The target was a bacteriocin immunity protein, with the sequence: MKYPKLEGVGTHLNINPKDNDFMIKVRELVNNDPELLGNNDIMKFVKLAWFRASEDEPVQEIAKELDDELSGYLVKTDFKVPAGVTKLQETLKSYY

The starting antibody Fv, numbered sequentially along its heavy (H:) and light (L:) chains, was: VH: QVQLVQSGAEVKKPGASVKVSCKASGYTFTDYDIHWVRQAPGQGLEWMGRIRPDDGDTKYAPRLQDRVTMTRDTSTSTVYMELSSLRSEDTAVYYCARFGDYRYPSIDVWGQGTTVTVSS VL: DVVMTQSPLSLPVTLGQPASISCKSSQSLLHNNGSSFLNWFQQRPGQSPRRLIYKDDSRDSGVPDRFSGSGSGTDFTLKISRVEAEDVGVYYCMQIRYSPYTFGQGTRLEIK

Computed backbone of the complex, before any changes:
Amino acid sequence: MKYPKLEGVGTHLNINPKDNDFMIKVRELVNNDPELLGNNDIMKFVKLAWFRASEDEPVQEIAKELDDELSGYLVKTDFKVPAGVTKLQETLKSYY
Amino acid sequence: QVQLVQSGAEVKKPGASVKVSCKASGYTFTDYDIHWVRQAPGQGLEWMGRIRPDDGDTKYAPRLQDRVTMTRDTSTSTVYMELSSLRSEDTAVYYCARFGDYRYPSIDVWGQGTTVTVSS
Amino acid sequence: DVVMTQSPLSLPVTLGQPASISCKSSQSLLHNNGSSFLNWFQQRPGQSPRRLIYKDDSRDSGVPDRFSGSGSGTDFTLKISRVEAEDVGVYYCMQIRYSPYTFGQGTRLEIK
Repeated sequence: MKYPKLEGVGTHLNINPKDNDFMIKVRELVNNDPELLGNNDIMKFVKLAWFRASEDEPVQEIAKELDDELSGYLVKTDFKVPAGVTKLQETLKSYY
Repeated sequence: QVQLVQSGAEVKKPGASVKVSCKASGYTFTDYDIHWVRQAPGQGLEWMGRIRPDDGDTKYAPRLQDRVTMTRDTSTSTVYMELSSLRSEDTAVYYCARFGDYRYPSIDVWGQGTTVTVSS
Repeated sequence: DVVMTQSPLSLPVTLGQPASISCKSSQSLLHNNGSSFLNWFQQRPGQSPRRLIYKDDSRDSGVPDRFSGSGSGTDFTLKISRVEAEDVGVYYCMQIRYSPYTFGQGTRLEIK
């Protein structure tokens, strides 16, 4: 019997990250939150931020822009988002 | 350059309807919500509602929801606001306004305004 | 509906002096993410409104740094450190935390 699940990039941050505190904390938070992983819009934002960090872009800029994007997502969804969004935003604010 | 260009001034009698157009240019029309805000003479601003051009989803202020309808035509990048059963207190300048992308969650660009006068 | 109350409603200011505009909400706008989603707009005479501040304290592109927003929850302030002639107009706060979105009544800034 085969479980239907997504493999690779689309559902998890499984790329071998650099030893970067930001990338490690974001991966752990997201990969342990099924509601974040299941939200295609949030994961699109997170994957872009993850990729930018893997390319050594400044973490302060990445964190600020992701936090702003999540805030915009809150407004556009009438604040109806997974609880993990707030936790992710709290983590992001520690980097900028 | 991002622009919202509105249709011209209208004079209406009580009980009639008005339909104001708002044509967008300079950006991807379906990526941004359009809000409508009105301003009665010498008064402040009142939010009327918004439309999502992507899927046509709408949300209206409860005070107006029985009388207001917002629609869009993606082929012409145009949004419409129709207000029915007009009263003299509906006399106002009507603005369409673009809501910014995710990083800038607020109205960022306003149309020039459309004056609607309701008088007998 | 959330009621937004501005003070003062009329603000005469000497050119070059600071100005401060208060905006208070009838209920807390604070979200668990630490933001209150309060915006500020400027409407110059005969013009459409223009965004100044979004998300409480973020200055829009092209807005001079003499404008600053502050506050959280129920109490918000727009400050102009040195008023210039071009600052004449009506200033509105707007909350987008709760539907329907609501504006303050406006503060008319004039040079005295």

All structures and binding changes described here were computed, not measured.

The first variant changed H:Asp33 to Pro and L:Lys55 to Gly. The aspartate had grazed target Lys76, while the lysine had formed a salt bridge with target Asp68 near the like charge of Lys64. Checked in silico, the pair looked like a downgrade. The proline packed against target Lys76 and salt bridges to Asp78 appeared elsewhere, but these gains apparently did not offset losing the Asp68 bridge.

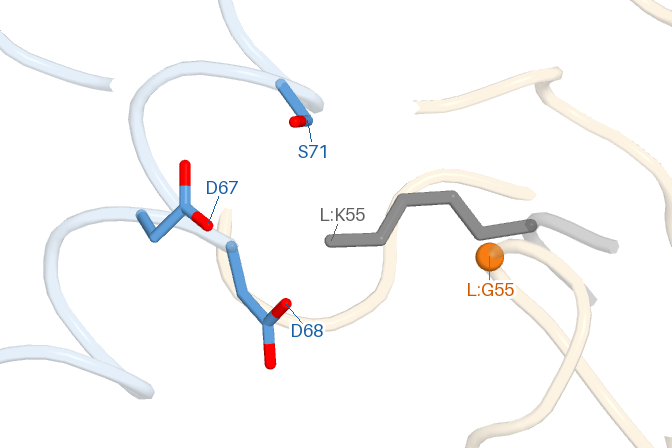
L:Lys55 to Gly, with the old side chain gray, the new residue orange and target Asp67, Asp68 and Ser71 blue. In every panel, a dashed line is a polar contact in that particular model; only those that persist from model to model count as bonds in the text.

H:Arg103 to Gly was paired with L:Arg97 to Lys. The former arginine had lain against target Glu65 and Glu69, forming a salt bridge with Glu65, and the latter against Phe79. The predicted effect on binding was detrimental. The lysine retained the Phe79 contact and the glycine backbone hydrogen-bonded to Glu69, but the bridge and some neighbouring H:Tyr102 packing disappeared, a plausible source of the decline.

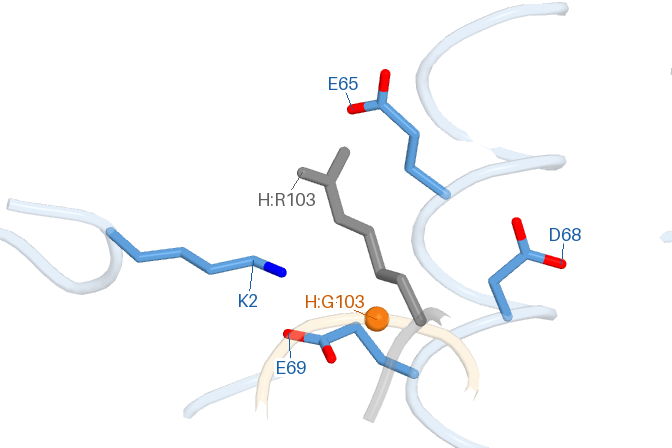
H:Arg103 to Gly beside target Glu65, Asp68 and Glu69.

Next came H:Phe99 to Pro and L:Asn33 to Leu. The phenylalanine had covered target Val75 and Lys76, and the asparagine had hydrogen-bonded to Gln89. With these replacements, recognition was expected to continue unaltered. The old contacts vanished, and the leucine only brushed target Thr86 and Glu90. New contacts elsewhere, including those of L:Tyr54 with target Lys64 and Asp68, may have compensated.

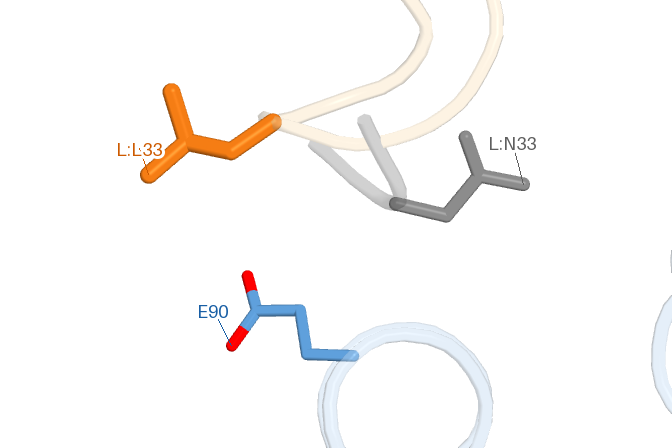
L:Asn33 to Leu near target Glu90, with the old binder superposed on the new pose.

L:Asn32 to His and L:Arg97 to Gly altered, respectively, a marginal contact with target Thr86 and Glu90 and the packing against Phe79. The modelled grip loosened sharply. No reliable bound arrangement emerged, so contacts could not explain the loss.

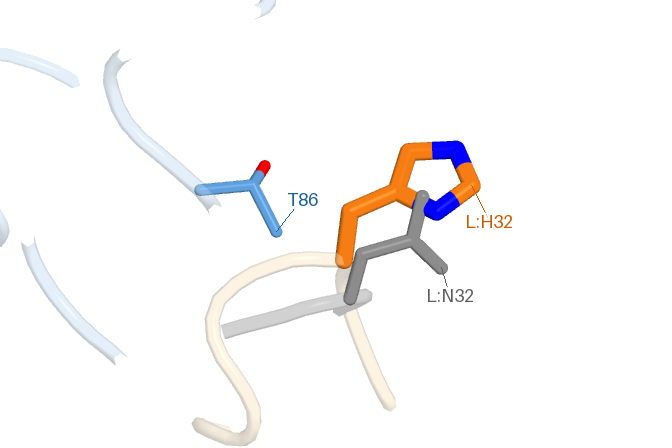
L:Asn32 to His near target Thr86.

Another variant combined H:Tyr102 to Phe with H:Arg103 to Met. The tyrosine had contacted target Phe45, Glu69, Gly72, Tyr73 and Lys76, beside the arginine's bridge to Glu65. The binder bearing both was predicted to perform like the incumbent, the best design so far. Phenylalanine preserved the tyrosine's contacts, and methionine lay along target Glu65, Asp68 and Glu69, suggesting that hydroxyl and charge were dispensable when packing remained.

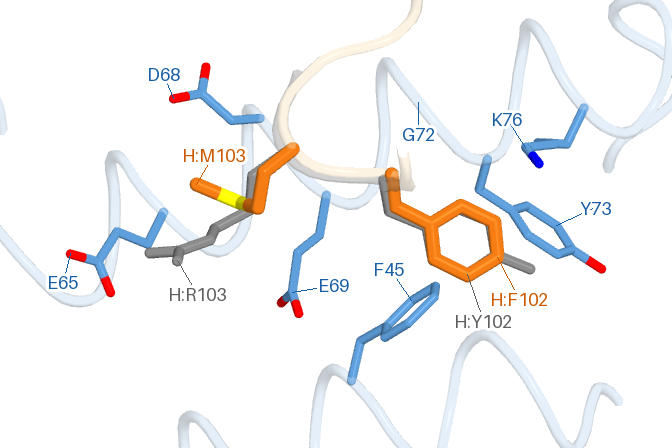
H:Tyr102 to Phe and H:Arg103 to Met among target Phe45, Glu65, Glu69 and Tyr73.

H:Arg52 to Tyr accompanied L:Asn32 to Gly. The arginine had hydrogen-bonded to the backbone of target Lys76, and the asparagine had skimmed Thr86 and Glu90. Judged against the incumbent, the pair conferred essentially no change in computed binding. Tyrosine packed against Lys76, perhaps making up for the bond, while glycine remained peripheral.

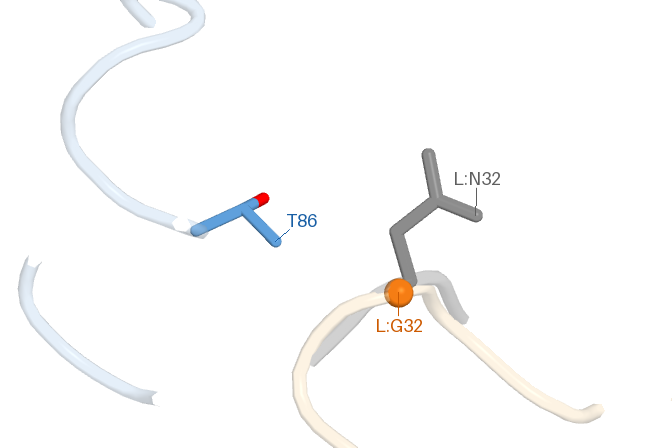
L:Asn32 to Gly near target Thr86.

H:Arg52 to Trp removed the same hydrogen-bond donor, while L:Tyr101 to Asp replaced a residue in light contact with target Val75. In silico, this variant appeared to be a weaker binder. Tryptophan rested on target Lys76, and aspartate found no stable partner. Since another aromatic had been tolerated at H:52, placing a charge near nonpolar Val75 was a possible cause.

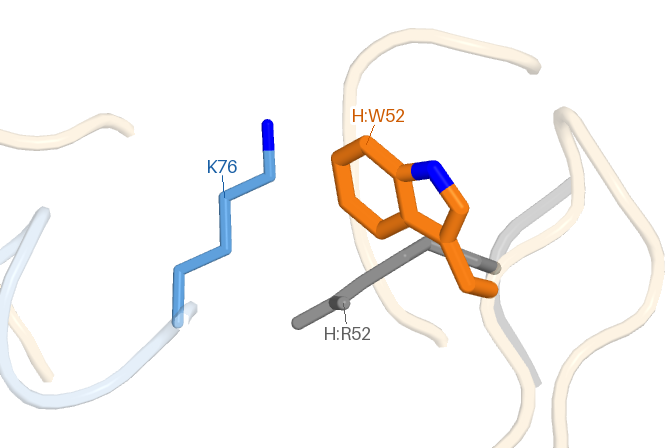
H:Arg52 to Trp beside target Lys76.

In the variant with H:Pro105 to Tyr and L:Ser58 to Thr, the proline had sat against target Gly72 and Val75, and the serine had lacked a lasting contact. The modelled effect was neutral. Tyrosine kept the proline's partners and added target Ser71, while threonine just reached Lys64. This helical surface seemingly accommodated a larger ring without rewarding it.

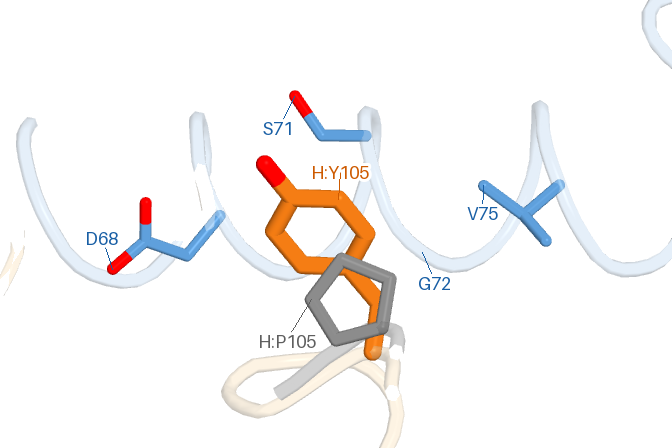
H:Pro105 to Tyr beside target Ser71, Gly72 and Val75.

H:Tyr102 to Gly was then combined with L:His31 to Tyr. H:Tyr102 had spanned the target patch around Gly72 and Tyr73, and the histidine had leaned on Leu74 and Phe79. Recognition was predicted to improve, and both replacements entered the new incumbent. Glycine only grazed target Glu69, whereas L:Tyr31 retained the histidine's partners. Elsewhere, L:Tyr54 engaged target Lys64 and Asp68, and H:Arg52 packed against target Lys76. The larger ring may have suited the hydrophobic patch better, or glycine may have let the binder resettle; neither replacement was tested alone.

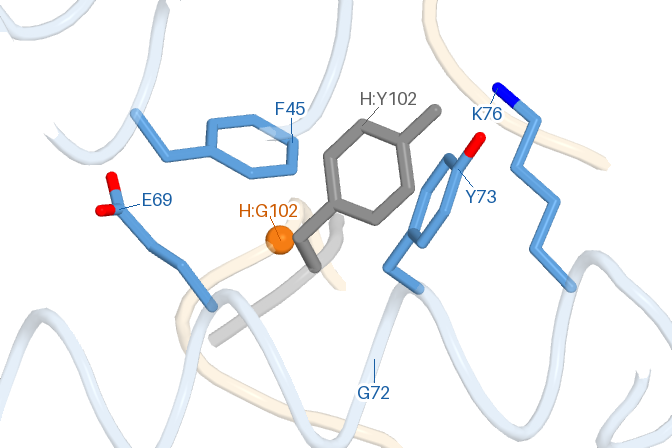
H:Tyr102 to Gly with target Phe45, Glu69, Gly72, Tyr73 and Lys76.

On this background, H:Gly102 to Tyr restored the ring near target Glu69, and H:Arg103 to Gly removed a side chain that bridged to target Glu65 but lay near target Arg52. The computed grip became far looser. The complex could not be modelled with confidence, leaving the cause uncertain, although glycine at H:103 had also accompanied an earlier decline.

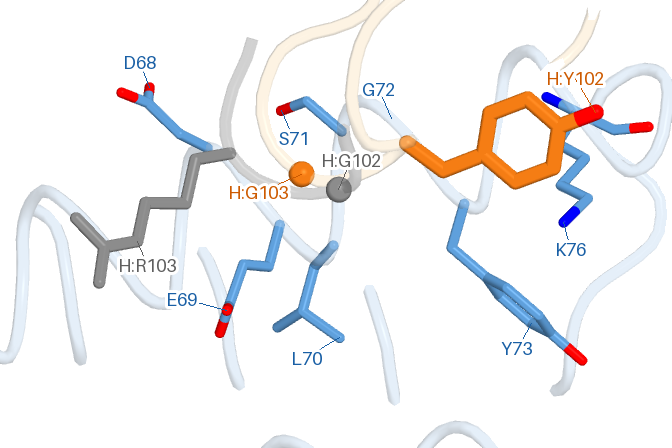
H:Gly102 to Tyr and H:Arg103 to Gly, superposed on the earlier pose, near target Glu69, Gly72 and Tyr73.

H:Asp33 to Tyr and L:Tyr101 to Val replaced residues in faint contact with target Lys76 and Val75, respectively. The resulting binder greatly underperformed the incumbent in the prediction. The new tyrosine scarcely reached Lys76, the valine made no persistent contact, and H:Arg52 lost both its hydrogen bond and its packing with target Lys76. The original residues may have supported neighbouring contacts.

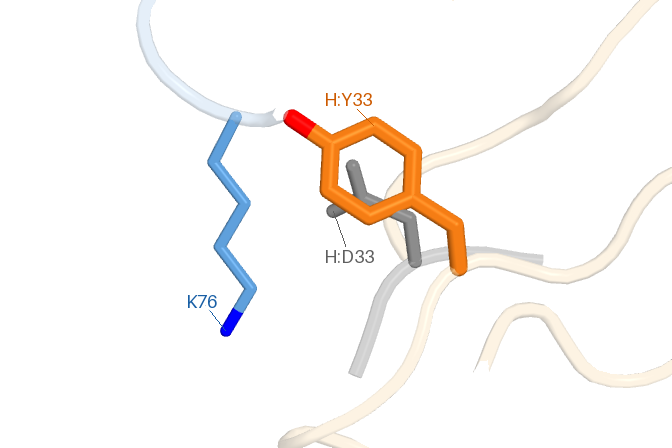
H:Asp33 to Tyr near target Lys76.

H:Lys59 to Ser and L:Arg97 to Asn shortened the side chains that had formed a salt bridge with target Asp78 and lain against Phe79. Relative to the incumbent, they conferred greatly diminished predicted binding. No dependable pose was obtained, so it remained conjecture that this target loop required long side chains to reach it.

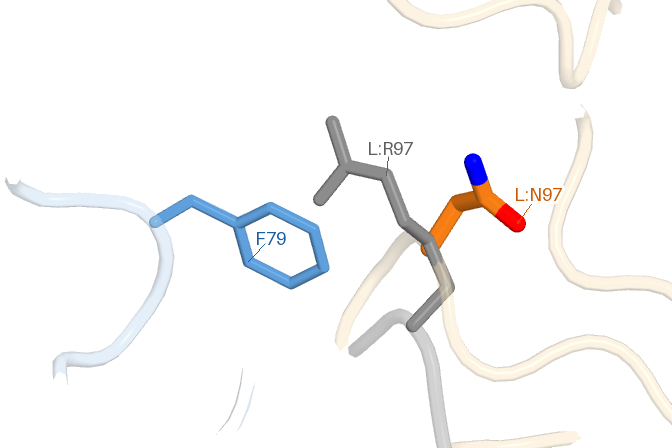
L:Arg97 to Asn beside target Phe79.

H:Arg52 to Tyr recurred, now with L:Ser35 to Thr. The arginine had both hydrogen-bonded to and packed against target Lys76, and the serine had brushed Lys93. The computational check indicated a downgrade. Threonine gained a hydrogen bond to Lys93, but tyrosine kept only the packing on Lys76. Because arginine already supplied that packing in this incumbent, the ring may no longer have offered anything in exchange for the lost bond.

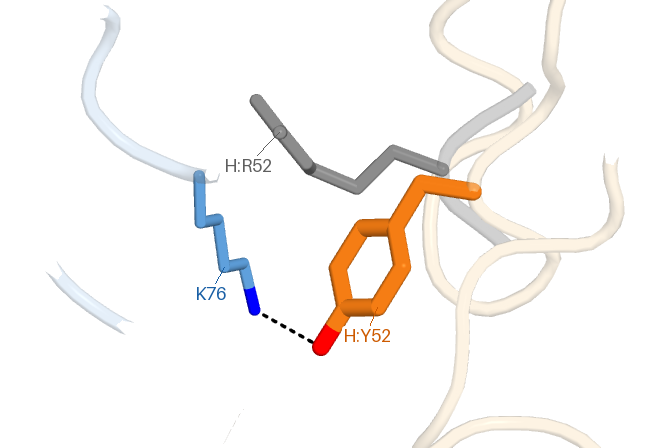
H:Arg52 to Tyr beside target Lys76.

H:Pro105 to Phe was tested with L:Asn32 to Pro. In the incumbent, H:Pro105 had rested on target Ser71, and the asparagine had hydrogen-bonded to Thr86. The effect on modelled binding was unfavorable. Phenylalanine contacted target Gly72, Val75 and Lys76, while H:Phe99 lost its packing on Val75. Proline, which has no hydrogen-bonding side chain, gave up the Thr86 bond, and this probably contributed.

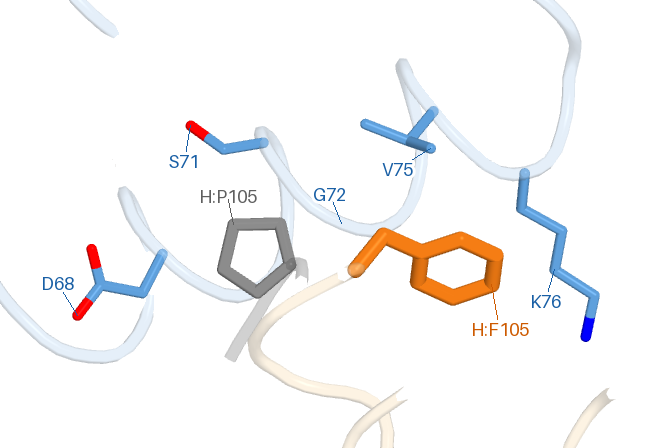
H:Pro105 to Phe with target Ser71, Gly72, Val75 and Lys76.

L:Tyr31 to Phe and L:Ile96 to Val trimmed the ring on target Leu74 and Phe79 and the aliphatic group on Val75. Recognition was expected to remain about the same. Both residues kept their partners, suggesting that nonpolar contact mattered more than the hydroxyl or the extra carbon.

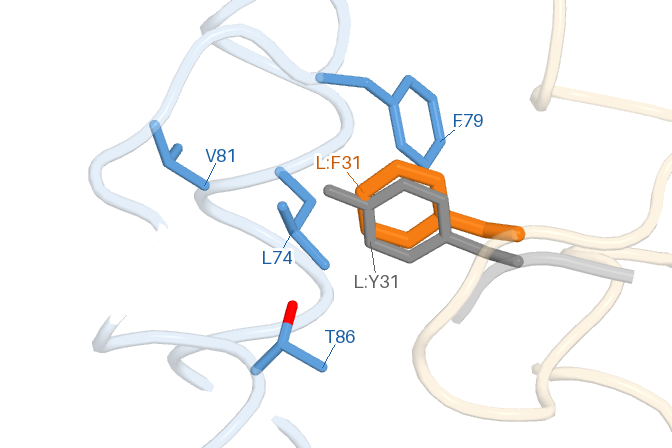
L:Tyr31 to Phe beside target Leu74 and Phe79.

H:Pro105 to Phe was also paired with L:Ser35 to Asp, replacing the proline on target Ser71 and the serine at the edge of Lys93. The predicted grip tightened, and this variant became the incumbent. Aspartate formed a salt bridge with target Lys93 despite the nearby negative charge of Asp67, and L:Lys55 gained a hydrogen bond and packing with target Ser71. The new phenylalanine merely grazed target Asp68, and H:Phe99 again lost target Val75. The added bridge was therefore the likelier source of the gain, although it was not isolated.

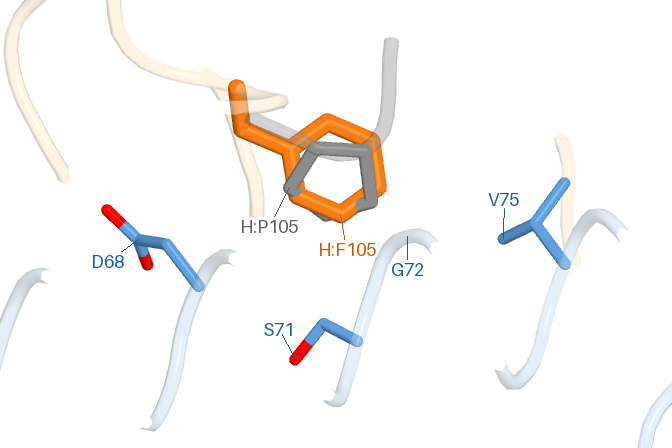
H:Pro105 to Phe near target Asp68, Ser71, Gly72 and Val75, with the old binder superposed on the new pose.

The best design overall, predicted to bind better than the start and modelled with a confident interface, carried H:Tyr102 to Gly, H:Pro105 to Phe, L:His31 to Tyr and L:Ser35 to Asp: VH: QVQLVQSGAEVKKPGASVKVSCKASGYTFTDYDIHWVRQAPGQGLEWMGRIRPDDGDTKYAPRLQDRVTMTRDTSTSTVYMELSSLRSEDTAVYYCARFGDGRYFSIDVWGQGTTVTVSS VL: DVVMTQSPLSLPVTLGQPASISCKSSQSLLYNNGDSFLNWFQQRPGQSPRRLIYKDDSRDSGVPDRFSGSGSGTDFTLKISRVEAEDVGVYYCMQIRYSPYTFGQGTRLEIK

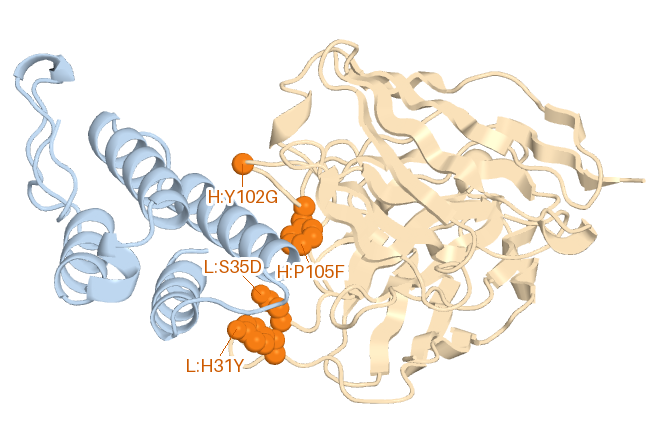
The final complex, with the target pale blue, the binder pale orange and the replaced side chains as orange spheres.

Overall, the predictions favored an interface carried mainly by the light chain. Aromatic rings at L:31 and L:37, a branched aliphatic residue at L:96 and arginine at L:97 covered the hydrophobic patch of target Leu74, Val75 and Phe79. Complementary charges surrounded it, with L:Lys55 facing target Asp67 and Asp68, L:Asp35 facing target Lys93, and H:Lys59 facing target Asp78. Hydrogen bonds from H:Arg52 to the target Lys76 backbone and from L:Asn32 to target Thr86 added to these, whereas the extensive packing of H:Tyr102 was not essential.

With the caveat that replacements were always made in pairs, the predictions disfavored shortening L:Lys55 or H:Lys59, placing glycine at H:103 or proline at L:32, and replacing L:Arg97. They also disfavored changing H:Asp33 or L:Tyr101, even though these residues made little direct contact with the target.